Target, a lysozyme from Orbaceae: MIISNKGLNLIKKFESLRLKAYQSLSGNWEIGYRHTKNVTPNDMISELQADCFLIQDLYQIEQSINDSVCVDINQNQFDALCSLIMDIGIMVFNKSALLIKLNKADYLGASKEFKKFNKSENLVLAKLIRRRKMETELFCSDL

Starting design, a 65-residue minibinder: MTDEQVDEDAKAIVRKALRQGKTAAQKLQDVIAYFEENGIDIIAFRQKNSAEMSKVFELINKEAN

The site centres on a target helix presenting Leu48, Asp51, Cys52, Ile55, Gln56, Tyr59, Gln60 and Glu62, with Ile2, Ile3 and Leu8 alongside. Binder helix 2 covers the Leu48 end, helix 3 lies over Asp51 and Ile55, and helix 4 reaches Tyr59 and Gln60. No binder here has been made or tested; all structures and outcomes are predictions. Each mutant is built on the current lead, initially the starting design.

## Mutant 1

The binder bearing Arg46 to Val, Glu58 to Trp and Ala64 to Glu is predicted to stick far worse than the current lead. It has no reliable pose. In the lead, Arg46 lies against target Ile2 and Ile55 and forms a salt bridge with Glu62, Glu58 hydrogen-bonds to target Tyr59, and Ala64 grazes target Lys37. Losing the arginine is a plausible cause, but is not isolated.

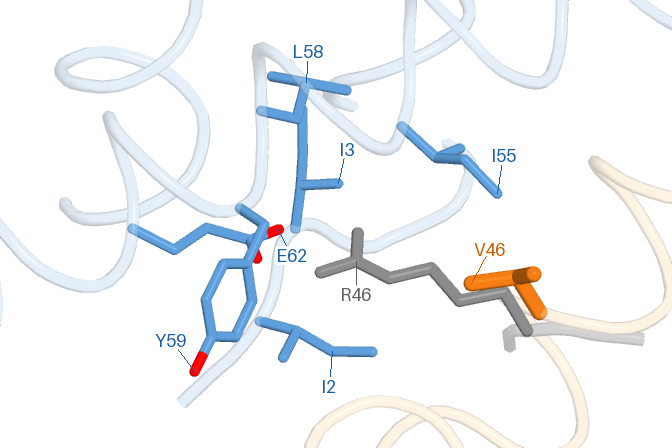
Arg46 to Val laid onto the earlier pose, with the old side chain gray, the new one orange and target residues, including Ile2, Ile55 and Glu62, blue. Throughout, dashed lines are the polar contacts of just the one model drawn; the text follows the consensus of the predictions, so the two can differ.

## Mutant 2

With Arg46 to Met, Gln47 to Phe and Met53 to Val, the binder is a far weaker predicted hit. Its placement is uncertain. Methionine cannot keep the salt bridge, nor phenylalanine the hydrogen bond from Gln47 to the target Ile3 backbone, while Met53 only brushes target Ile55 in the lead. The effects cannot be separated.

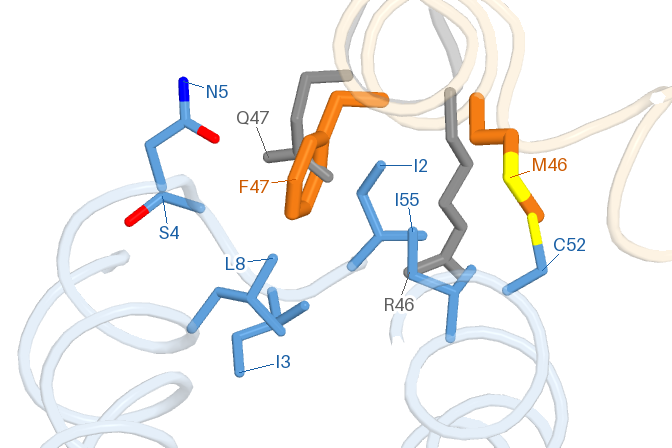
Gln47 to Phe and Arg46 to Met, with target Ile2, Ile3, Leu8 and Ile55.

## Mutant 3

Changing Gln47 to Glu is expected to leave a far weaker binder. This helix 3 residue loses its bond to target Ile3 and its packing against Leu8, and just skims Asn5. Binder Ile32 picks up target Gln49. Glutamate probably suffers from bringing a charge to a partly nonpolar spot.

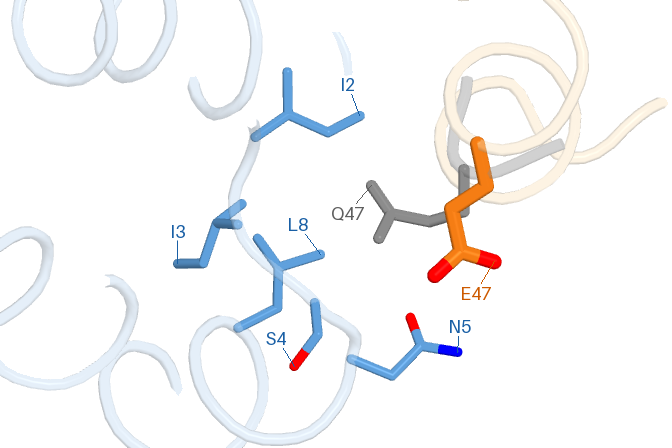
Gln47 to Glu, with target Ile3, Asn5 and Leu8.

## Mutant 4

Asn61 to Asp versus the current lead: computed as equivalent, and not kept. Either side chain hydrogen-bonds from helix 4 to target Gln60. Binder Ser54 and Glu58 let go of target Tyr59 at no evident cost.

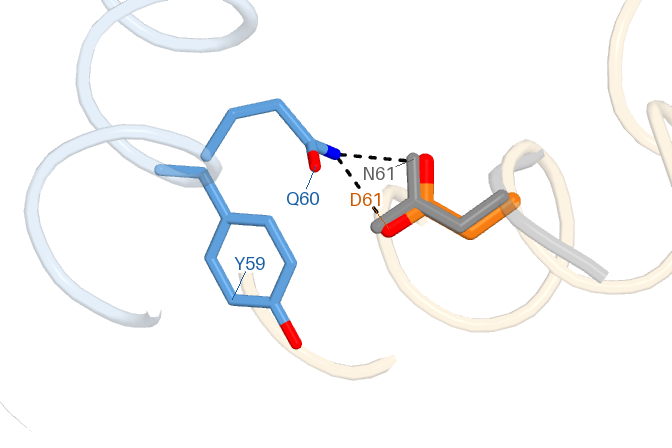
Asn61 to Asp, with target Tyr59 and Gln60.

## Mutant 5

The binder bearing Glu37 to Lys is predicted to stick better, and becomes the current lead. Neither residue at this helix 2 position makes lasting contact with the target, so contacts do not explain the gain.

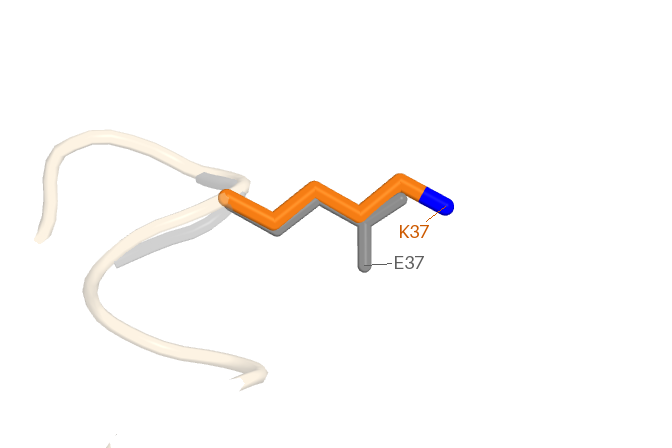
Glu37 to Lys, with no target residue near enough to draw.

## Mutant 6

With Leu28 to Gly, the binder is a far weaker modelled hit. Leu28 rests on target Cys52, whereas the mutant finds no dependable pose. Glycine removes that nonpolar contact and may also loosen helix 2.

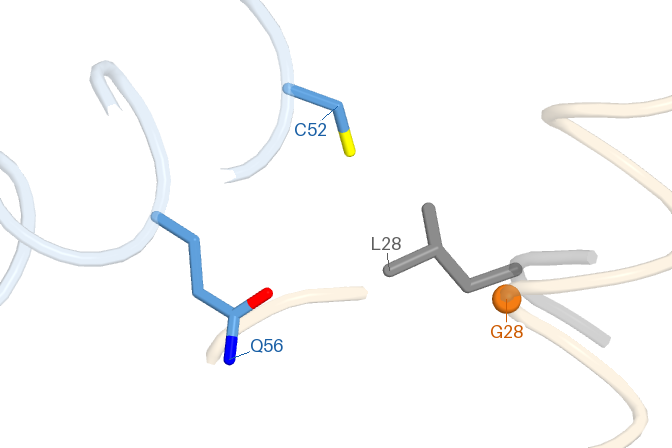
Leu28 to Gly, with target Cys52 and Gln56.

## Mutant 7

Changing Asn61 to Asp, now alongside Lys37, is expected to leave an equally good binder, and the lead stands. The bond to target Gln60 persists, while target Tyr59 loses its packing with binder Ser54 and its hydrogen bond with binder Glu58. Both again look dispensable.

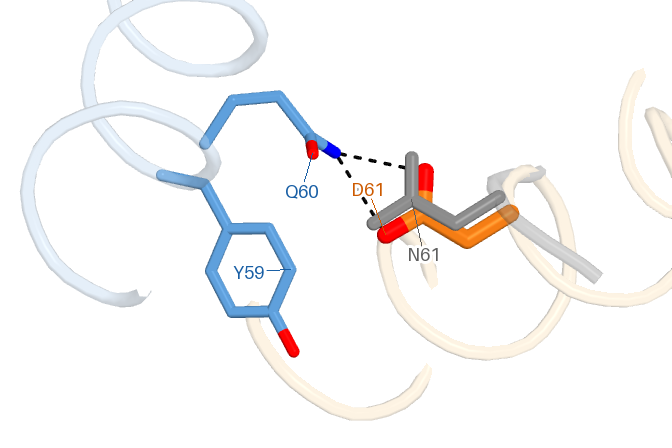
Asn61 to Asp, beside target Tyr59 and Gln60.

## Mutant 8

Val6 to Lys versus the current lead: predicted stronger, and carried forward. This helix 1 position has no steady target contact before or after. As with Lys37, the binder becomes more positive, so long-range electrostatics or an effect on its own fold may be involved.

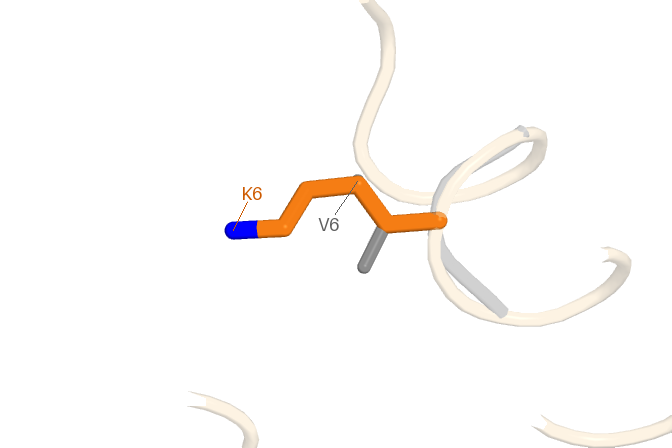
Val6 to Lys, with no target residue within drawing range.

## Mutant 9

The binder bearing Glu58 to Pro is predicted to stick far worse. Proline still touches target Tyr59 but loses the hydrogen bond, and binder Phe57 gains contact with target Cys52. Mutants 4 and 7 shed the same bond harmlessly, so distortion of helix 4 by proline is the likelier cause.

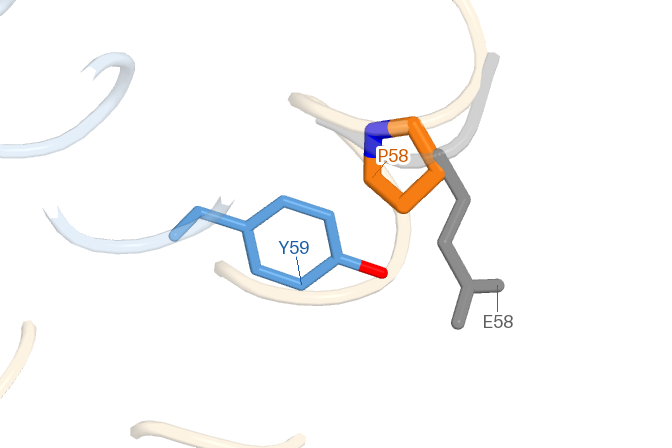
Glu58 to Pro, with target Tyr59.

## Mutant 10

With Asp9 to Asn, Ser54 to Asp and Asn61 to Val, the binder is a stronger predicted hit, and all three substitutions enter the lead. Val61 trades a hydrogen bond to target Gln60 for packing against Tyr59 and Gln60. Asp54 stays on target Tyr59, though near the like-charged Glu62, and binder Glu58 leaves that tyrosine. Position 9, in helix 1, remains out of steady contact. Valine's nonpolar packing may help, but no substitution can be credited alone.

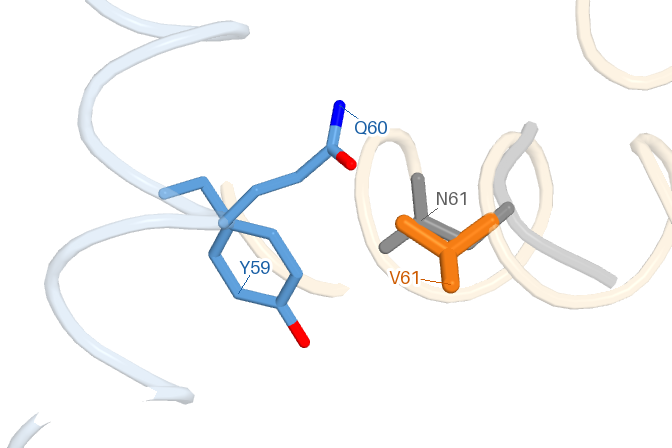
Asn61 to Val, with target Tyr59 and Gln60.

## Mutant 11

Swapping in Ile32 to Leu, Phe57 to Tyr and Ile60 to Ala is expected to leave a weaker binder. The pose shifts: residue 32 moves from target Leu48 and Cys52 to Asp51, Cys52 and Ile55, and Ala60 settles on target Gln56 as residue 57 leaves it. Binder Leu28 and Gln29 gain contacts, but Phe35 loses target Leu48 and Glu36 its bond to target Ser46. The original seating of helix 2 seems preferable.

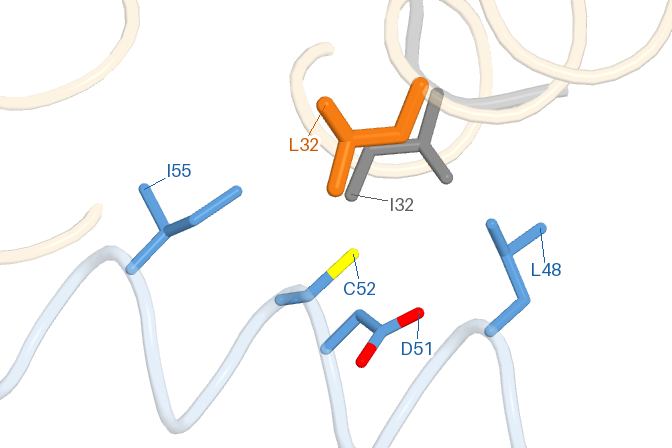
Ile32 to Leu, the old binder laid onto the new pose, with target Leu48, Asp51, Cys52 and Ile55.

## Mutant 12

Ile40 to Val versus the current lead: modelled as equivalent, and not kept. Either loop residue only grazes target Leu48, so the missing methyl group probably matters little.

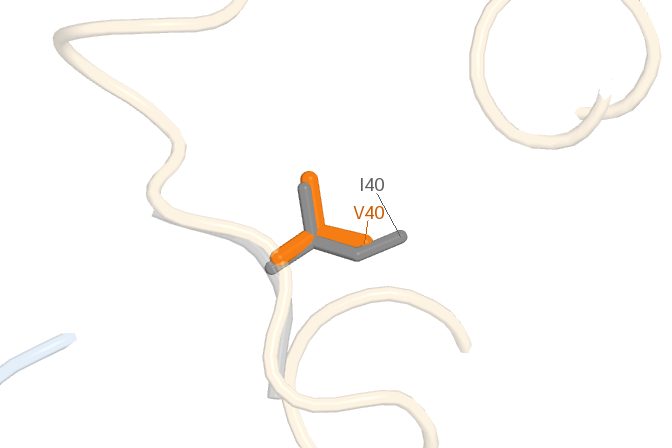
Ile40 to Val, with no target residue close enough to show.

## Mutant 13

The binder bearing Ile40 to Leu, Arg46 to Met and Val61 to Tyr is predicted to stick far worse. It docks differently, with Met46 on target Cys52, Ile55 and Gln56, and Leu40 out of steady contact. Tyr61 relocates to target His35, Lys37, Asn38 and Phe53. The salt bridge to target Glu62, which may hold the original pose, is gone.

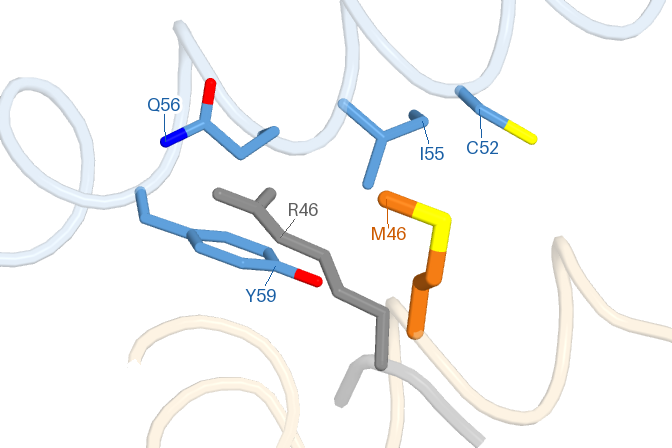
Arg46 to Met, the old binder laid onto the new pose, with target Cys52, Ile55 and Gln56.

## Mutant 14

With Val61 to Tyr alone, the binder is a comparable predicted hit, and the lead stands. Tyr61 keeps target Gln60 but not Tyr59, while binder Ile60 closes on target Gln56. This points to Met46 as the likelier problem in mutant 13, though Leu40 is not excluded.

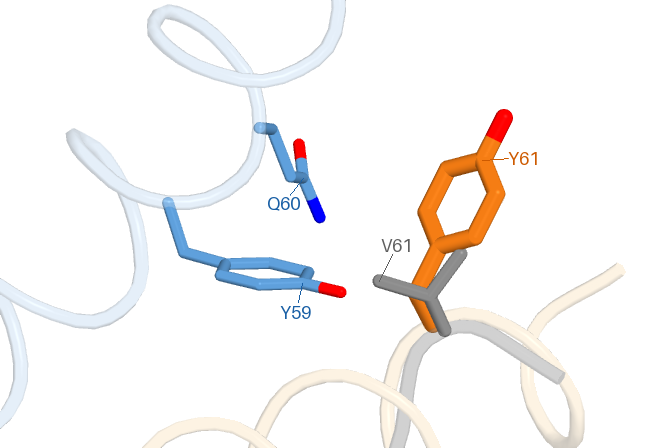
Val61 to Tyr, with target Tyr59 and Gln60.

## Mutant 15

Changing Gln29 to Val is expected to leave an equally good binder, and is not adopted. This helix 2 position gives up only a glancing contact with target Gln49.

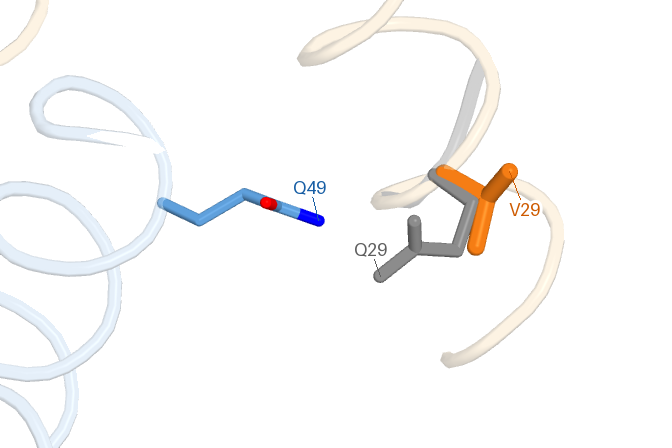
Gln29 to Val, with target Gln49.

## Mutant 16

Ile43 to Arg versus the current lead: predicted far weaker. Ile43, in helix 3, sits against target Asp51 and Ile55, and the mutant has no convincing pose. Although arginine could pair with aspartate, this spot apparently suits a compact nonpolar side chain.

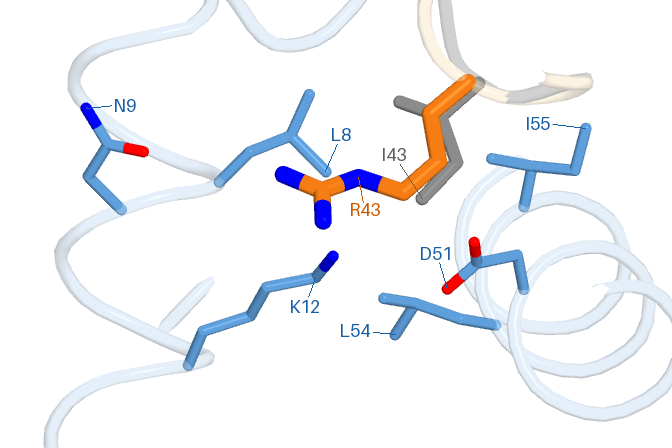
Ile43 to Arg laid onto the earlier pose, with target Leu8, Lys12, Asp51 and Ile55.

## Mutant 17

The binder bearing Ser50 to Trp is predicted to stick about as well as the lead, which stays. Tryptophan reaches from helix 4 to lie against target Ile2, which serine scarcely meets, but the added contact brings no clear gain.

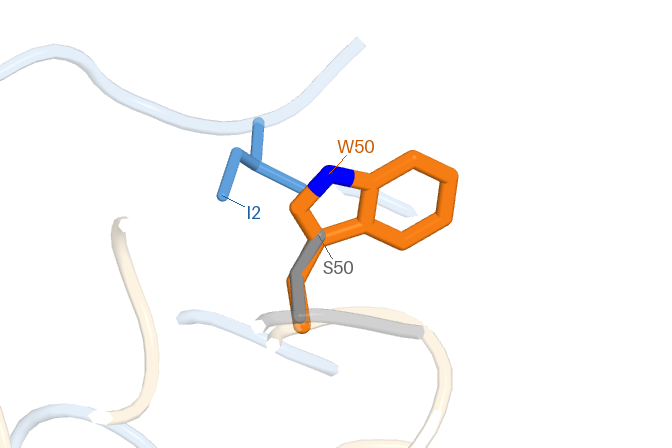
Ser50 to Trp, with target Ile2.

## Mutant 18

With Gln47 to Leu, the binder is a comparable computed hit, and is not kept. Leucine retains contact with target Leu8 without the bond to Ile3. Mutant 3 therefore probably suffers more from its charge or lost packing than from the missing bond.

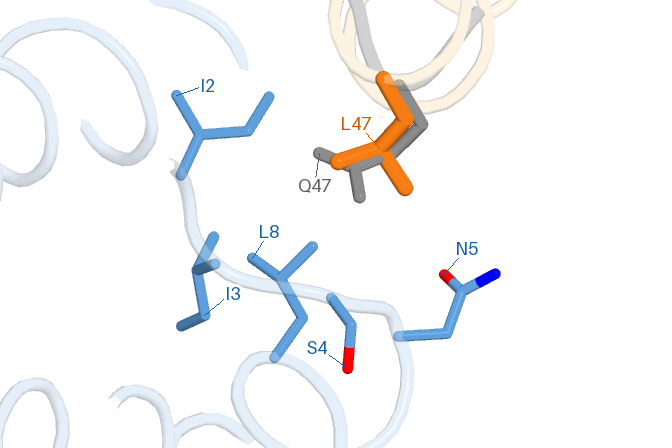
Gln47 to Leu, with target Ile3 and Leu8.

## Mutant 19

Changing Val61 to Ile is expected to leave an equally good binder, so valine stays. Both branched side chains rest against target Tyr59 and Gln60.

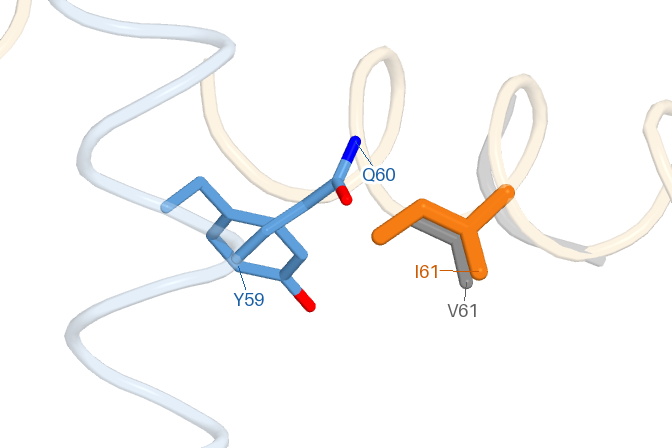
Val61 to Ile, with target Tyr59 and Gln60.

## Final design

The best design is mutant 10, predicted to bind far better than the start. It carries Val6 to Lys, Asp9 to Asn, Glu37 to Lys, Ser54 to Asp and Asn61 to Val, and its interface is modelled with confidence.

Final sequence: MTDEQKDENAKAIVRKALRQGKTAAQKLQDVIAYFEKNGIDIIAFRQKNSAEMDKVFELIVKEAN

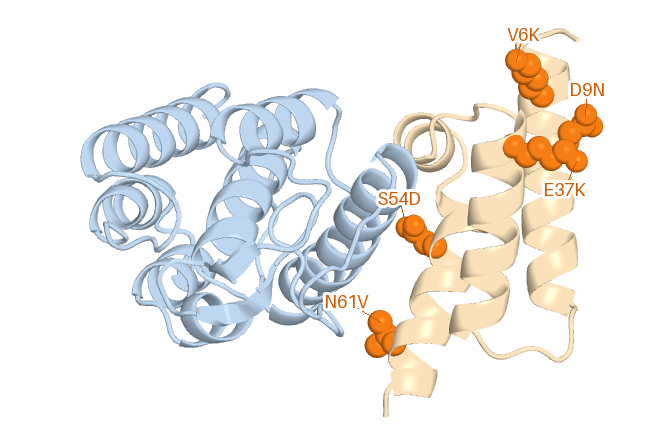
The final complex, target pale blue and binder pale orange, with side chains that differ from the start as orange spheres.

## What the target wants

The predictions favor a nonpolar binder face of Leu28, Ile32, Phe35, Ile42, Ile43 and Phe57 over target Leu48, Cys52 and Ile55. Flanking it, binder Glu36 bonds to target Ser46 and binder Arg46 pairs with target Glu62. The arginine looks worth keeping, although it is never changed alone.

Binder position 47 accepts neutral glutamine or leucine against target Leu8, and position 61 accepts valine, isoleucine or tyrosine at target Gln60. Away from the interface, lysine is favored at binder positions 6 and 37. The predictions disfavor glycine at 28, arginine at 43, glutamate at 47, proline at 58, and combinations that displace the binder from its original pose.